Student: The target is a DUF4333 domain-containing protein from Microbacteriaceae. Its site mixes greasy side chains with charged and polar groups, so how does a minibinder cover the first kind without stranding the second away from water?

Target sequence: MRRTWALAALVVAAASLTACTQVQAIAPVGGTHLEEVRYAGIDVLQSAKIDILTAPVCTRATDGGVSCTGETLTKETITVSSPASAKTTLIVKVGDTTLYDGDLQPVLDKAAGK

Starting binder: QSLFEKIIEAVKNDSEEGEKEFEKLMKEYFPALAGKKRVKAYYKILKNVLKKEGLSEKTLKKILLNQ

Computed backbone of the complex, before any changes:
């Protein structure tokens, strides 16, 4: 007689799996440091009033450095990087112009607001 | 209507209501991106893309999710 209630427990477990899919927030690919470099790069570009067409797409190199490429509305190449040798730094370029080359943390602090 | 279609519709709306809906969707579904200045920066980028070439789900994922 109590065996029928074991089947009801299985149904509840299936419903729990469905609920887990709804809780899953959509996160950017690449982890926390890659995300910080990407967002800081975009913040620099916005502060410099660069009109972005292709937001920088970032990859993590095997050595742990982050490099990103994108494109302005006028088809200039955007590069954003934080090299493995200097993970606390941020370098942002548009074409041959360096817009930022300095510490990553101050850019992140300014973007988070005051 | 998919999440990305809702975001595209919000960006297409040139009113304050459209921007508020975009911020709501970003806060709910993309919490890593949802700082006020960051959300406004993404909104501006997506507006530029919409005006220049139109806004697709592929482009939206590239901009928001690094895909």
């Amino acid at each position: 007689m109590r065996r029928t209630w074991a089947l009801a427990a299985l149904v509840v477990a299936a419903a729990s799996l469905t609920a887990c899919t709804q809780v899953q927030a959509i996160a950017p690919v690449g982890g926390t440091h890659l995300e910080e470099v990407r967002y800081a790069g975009i913040d620099v570009l916005q502060s410099a009033k660069i009109d972005i067409l292709t937001a920088p797409v970032c990859t993590r190199a095997t050595d742990g450095g982050v490099s990103c490429t994108g494109e302005t509305l006028t088809k200039e190449t955007i590069t954003v990087s934080s090299p493995a040798s200097a993970k606390t730094t941020l370098i942002v370029k548009v074409g041959d112009t360096t817009l930022y080359d300095g510490d990553l943390q101050p850019v992140l602090d300014k973007a988070a607001g005051k | 209507q998919s999440l990305f279609e809702k975001i595209i519709e919000a960006v297409k709306n040139d009113s304050e209501e459209g921007e508020k809906e975009f911020e709501k969707l970003m806060k709910e579904y993309f919490p890593a991106l949802a700082g006020k200045k960051r959300v406004k920066a993404y909104y501006k980028i997506l507006k530029n893309v919409l005006k220049k070439e139109g806004l697709s789900e592929k482009t939206l994922k590239k901009i928001l999710l690094n895909q």

Tutor: That depends on which side chain sits where. The structures and the changes in binding are all computed, not measured. Each mutant is made from the running best and compared with it.

Student: What does F30L+Y42E do to the starting binder?

Tutor: It is predicted to impair binding, so the start stays. Binder Y42, in helix 3, lies against target Y39 and I42, while loop residue F30 has no stable contact. The mutant cannot be placed reliably. A carboxylate probably suits that hydrophobic patch poorly, though F30L may contribute.

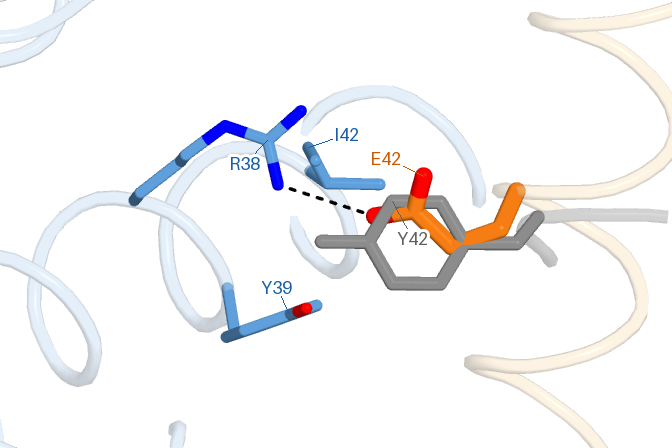
Y42E near target R38, Y39 and I42, with the old side chain gray, the new one orange and target residues blue. Only one of the repeated predictions is pictured each time, with dashes for its possible hydrogen bonds; the text goes by what most predictions agree on, which may be fewer bonds.

Student: And L33I+Y42F?

Tutor: This pair is predicted to improve binding and becomes the running best. Loop residue 33 still rests on target Y39, and F42 keeps tyrosine's contacts with target Y39 and I42. Binder A32 now meets target Y39 too, while binder K62 loses a backbone hydrogen bond to target R38. The hydroxyl seems dispensable, but neither mutation can be credited alone.

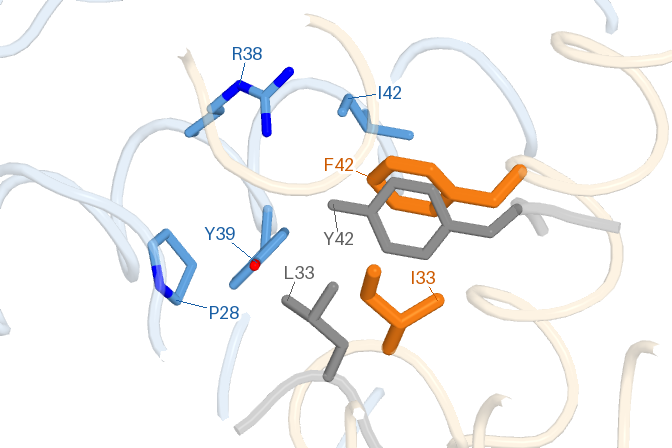
L33I+Y42F beside target R38, Y39 and I42.

Student: What about L65K, in helix 4?

Tutor: It is predicted to impair binding greatly and is dropped. L65 nestles against target I26 and shares a backbone hydrogen bond with target V29. With lysine, no convincing complex forms, plausibly because a charge replaces a hydrophobic contact.

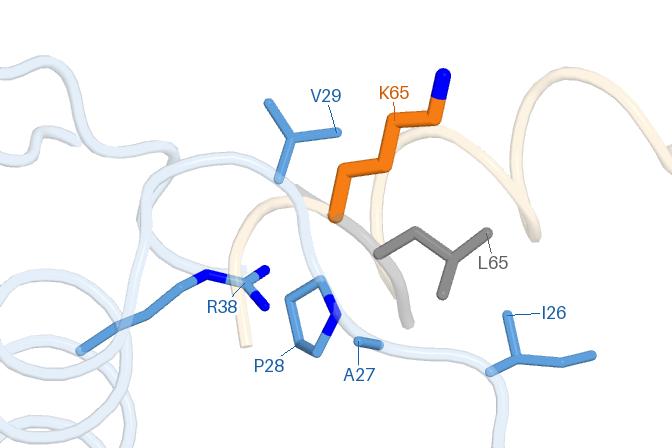
L65K, overlaid on the earlier pose, near target I26, P28 and V29.

Student: How does A32G fare?

Tutor: Predicted binding is about the same, so alanine stays. This loop residue touches target Y39, and glycine only grazes it. The methyl group apparently adds little.

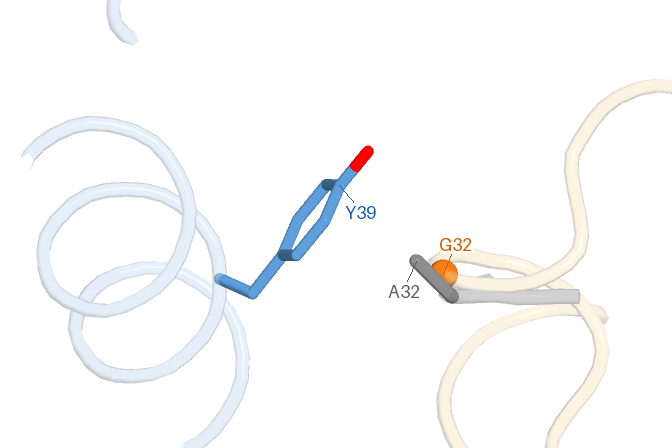
A32G beside target Y39.

Student: And G35F, in the same loop?

Tutor: It is predicted to improve binding and is carried forward. Glycine makes no lasting contact, whereas phenylalanine just brushes target A111 and A112. A ring could shield those small nonpolar side chains, although so light a touch explains the gain only partly.

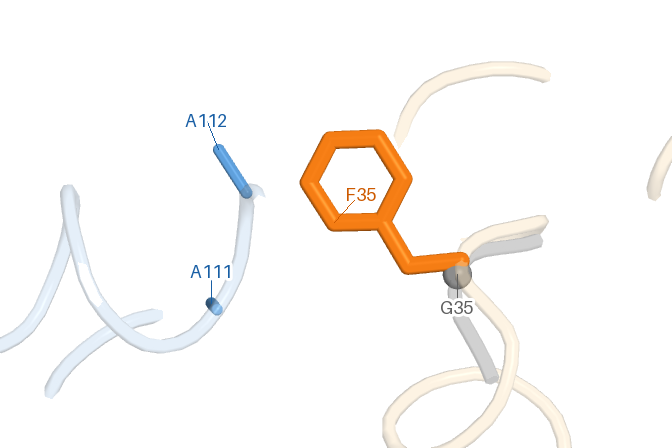
G35F near target A111 and A112.

Student: What happens with N66W, in the binder's tail?

Tutor: That is predicted to impair binding severely, so N66 stays. Asparagine hydrogen-bonds to target R38 and the backbone of target C58, and fits against both and target V57. The mutant has no dependable placement. A small amide can both donate and accept hydrogen bonds, while tryptophan's ring is only a donor and is probably too bulky.

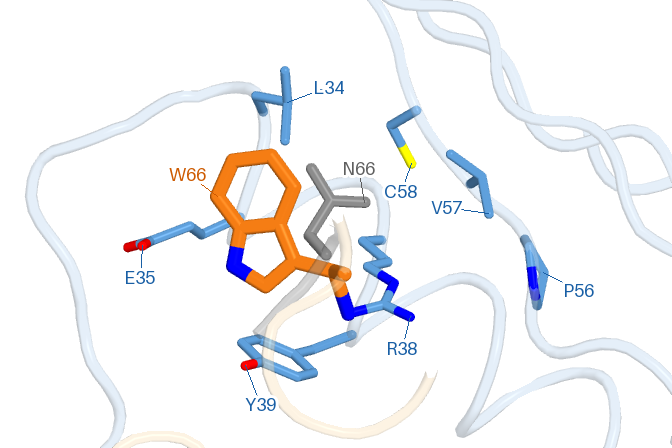
N66W among target R38, V57 and C58.

Student: What does the charge reversal K37E do in helix 3?

Tutor: It is predicted to improve binding greatly and joins the running best. K37 hydrogen-bonds to target Q46 through its backbone, whereas E37 uses its side chain. Binder K44 also bonds to Q46, giving up a salt bridge with target D51, and binder F35 settles onto target A112. A glutamine amide can donate to glutamate and accept from lysine, so this pairing may explain the gain.

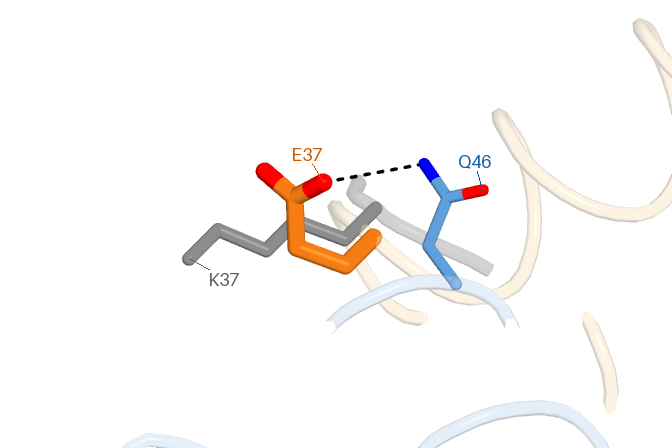
K37E beside target Q46.

Student: How about K44V+N48D, further along that helix?

Tutor: Together they are predicted to impair binding sharply, and neither is kept. K44 bonds to target Q46, while N48 bonds to the backbone of target I52 and touches target L73. The mutant's position is uncertain. Valine's side chain cannot hydrogen-bond and aspartate lacks asparagine's donor group, so either could be responsible.

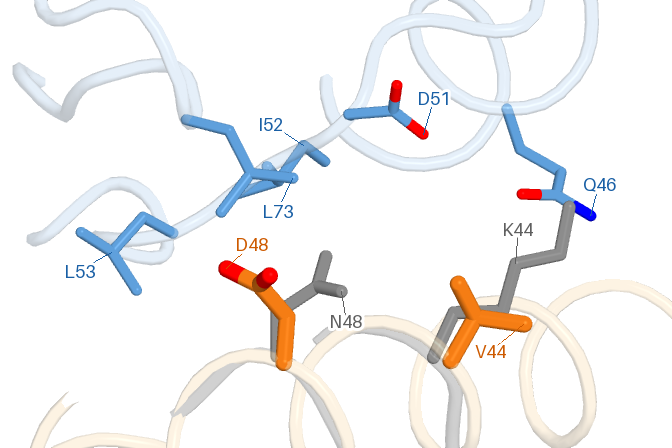
K44V+N48D, overlaid on the earlier pose, near target Q46, I52 and L73.

Student: And N66L?

Tutor: Leucine is predicted to impair binding heavily and is discarded. No trustworthy arrangement replaces the one with asparagine bonded to target R38 and C58. Since leucine is close to asparagine in size, the missing polar groups look like the problem, beyond tryptophan's bulk.

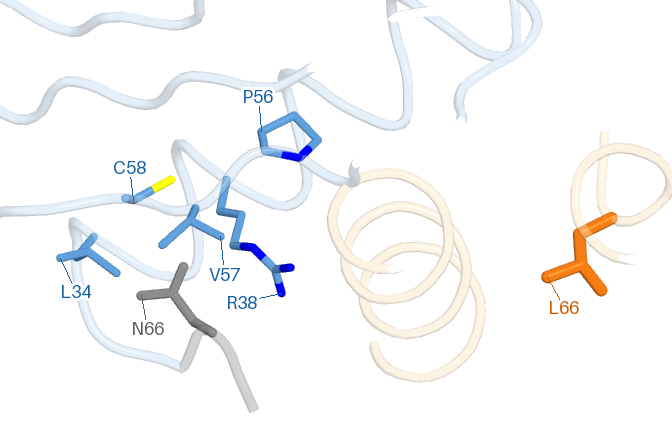
N66L, overlaid on the earlier pose, near target R38, V57 and C58.

Student: What does Y29V do in helix 2?

Tutor: It is predicted to impair binding greatly, so tyrosine remains. Neither residue holds a contact with the target, yet the binder shifts, and its E37 and K44 lose their bonds to target Q46. Direct contacts at position 29 do not explain this. Perhaps tyrosine supports the binder's own fold.

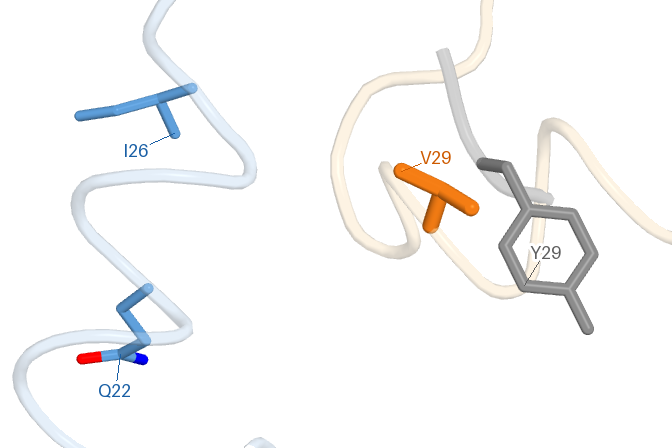
Y29V with target Q22 and I26.

Student: What comes of E37L+F42H?

Tutor: The pair is predicted to impair binding markedly and is set aside. L37 no longer engages target Q46, binder K44 switches from Q46 back to target D51, and binder F35 loses target A111. H42 still lies against target Y39 and I42, but is more polar than phenylalanine. The lost hydrogen bonds and the changed ring may both matter.

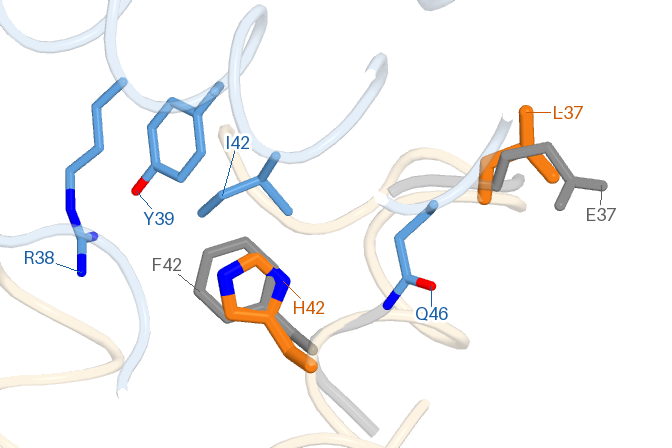
E37L+F42H near target Y39, I42 and Q46.

Student: And A41L, in helix 3?

Tutor: It is predicted to impair binding by a wide margin, so A41 stays. Alanine sits against target Q46, and leucine reaches target I52 as well. However, binder E37 falls back to a backbone bond with Q46, binder K44 trades Q46 for target D51, and binder I45 loses target A55. The extra bulk seems to disturb more than it adds.

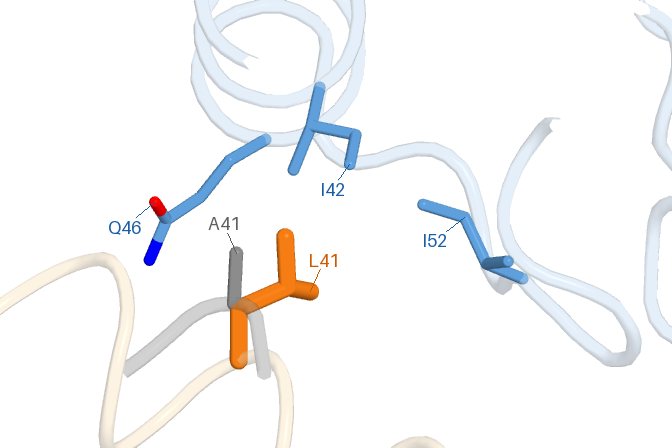
A41L among target I42, Q46 and I52.

Student: What about A32G+N48Q?

Tutor: This mutant is predicted to impair binding severely and is not kept. Beforehand, A32 touches target Y39, and N48 meets the backbone of target I52 and the side chain of target L73. Afterwards there is no reliable complex. A32G alone makes little difference in an earlier design, so suspicion falls on N48Q, whose extra methylene may misplace the amide.

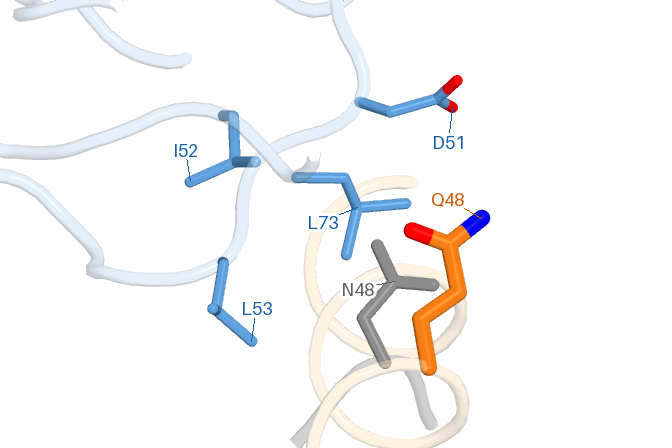
N48Q, overlaid on the earlier pose, near target I52, L53 and L73.

Student: How does F42V+N66L do?

Tutor: It is predicted to impair binding greatly, leaving the running best unchanged. It removes both the ring on target Y39 and I42 and the amide bonded to target R38 and C58, and the binder finds no clear position. N66L is already very damaging alone, so we cannot judge valine separately.

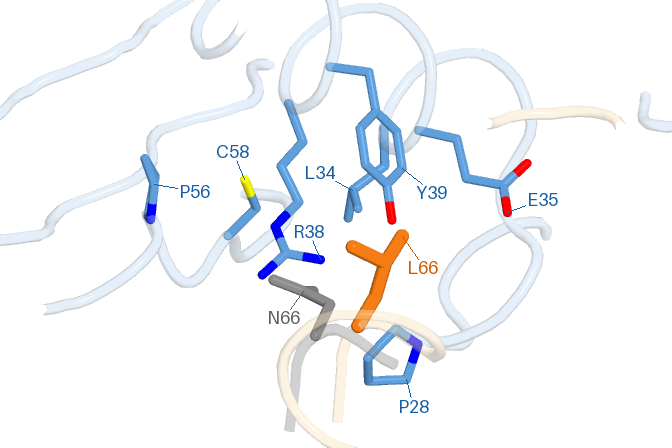
N66L near target R38, P56 and C58.

Student: And R38M+N66V?

Tutor: These are predicted to impair binding sharply and are dropped. The binder's R38, in helix 3, lies along target Y39 and forms a salt bridge with target D43. Methionine lacks that charge, and valine cannot reproduce N66's hydrogen bonds to target R38 and C58. The resulting complex is uncertain, and the two effects cannot be separated.

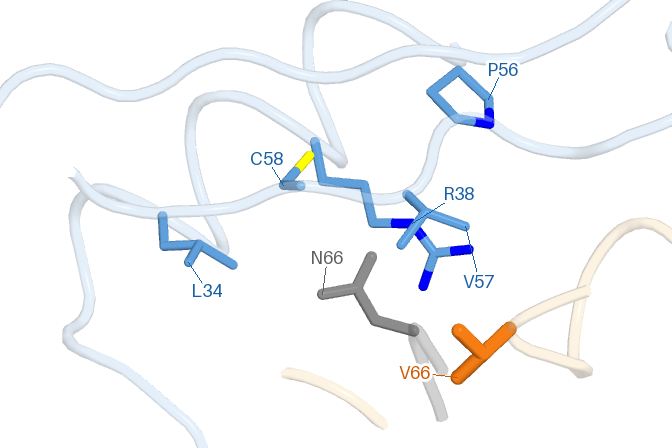
N66V near target R38, V57 and C58.

Student: What does F30L+F35T do in the loop?

Tutor: It is predicted to impair binding heavily, so both phenylalanines stay. F35 covers target A111 and A112, F30 has no persistent target contact, and the mutant cannot be positioned with confidence. Threonine offers less nonpolar surface, but F30L might also unsettle the loop.

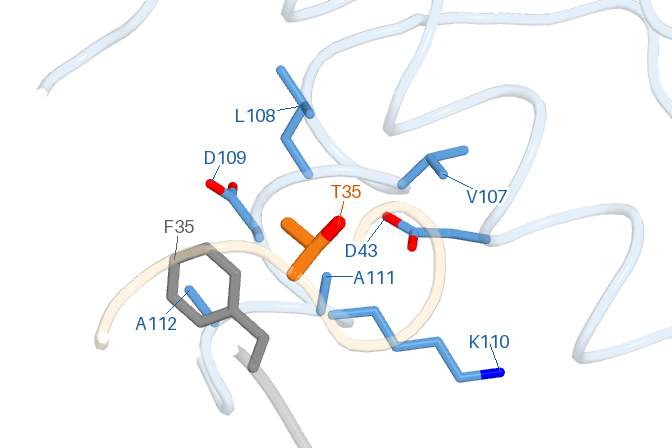
F35T, overlaid on the earlier pose, near target L108, A111 and A112.

Student: And K62Y, in helix 4?

Tutor: Tyrosine is predicted to impair binding greatly and is rejected. K62 leans on target V57, and the mutant gives no dependable arrangement. A rigid ring may not fit where a flexible chain does, though that contact hardly explains so large a loss.

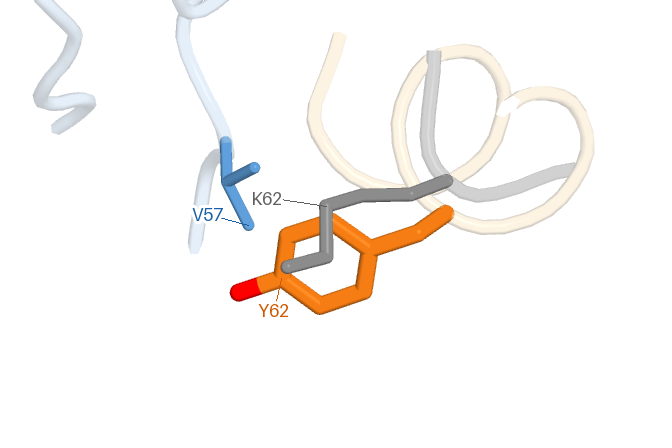
K62Y, overlaid on the earlier pose, beside target V57.

Student: Which design comes out best overall?

Tutor: The one carrying L33I+G35F+K37E+Y42F. It is predicted to improve binding greatly over the start, and its interface is modelled with confidence.

Final binder: QSLFEKIIEAVKNDSEEGEKEFEKLMKEYFPAIAFKERVKAFYKILKNVLKKEGLSEKTLKKILLNQ

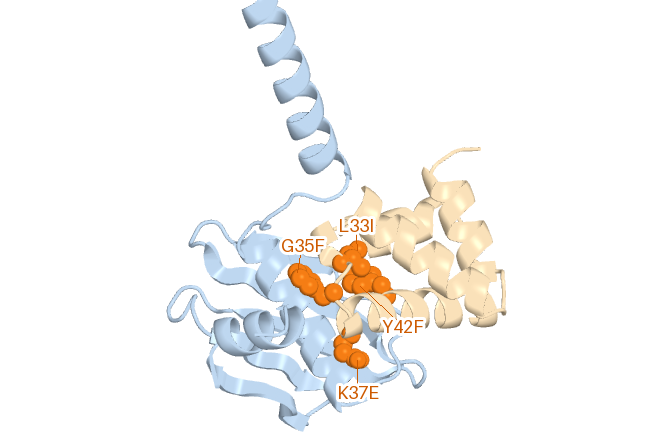
The whole final complex, with the target pale blue, the binder pale orange and side chains that differ from the start as orange spheres.

Student: So what does this target want from a binder?

Tutor: The predictions favor hydrophobic cover with precisely placed polar partners. For cover, binder I33 and F42 meet target Y39, with F42 also on target I42. Binder F35 lies over target A111 and A112, and binder I45 against target I52 and A55.

For polar partners, they favor binder E37 and K44 bonding to target Q46, with a small alanine at 41 between them. They also favor asparagine at binder 66, for target R38 and the C58 backbone, and probably at 48, for the backbone of target I52. Binder R38 pairs with target D43, though its contribution is not isolated.

On the binder, they argue against bulk at 41, hydrophobic replacements at 66, lysine for L65, tyrosine for K62, and valine for Y29, even though that residue makes no steady contact with the target.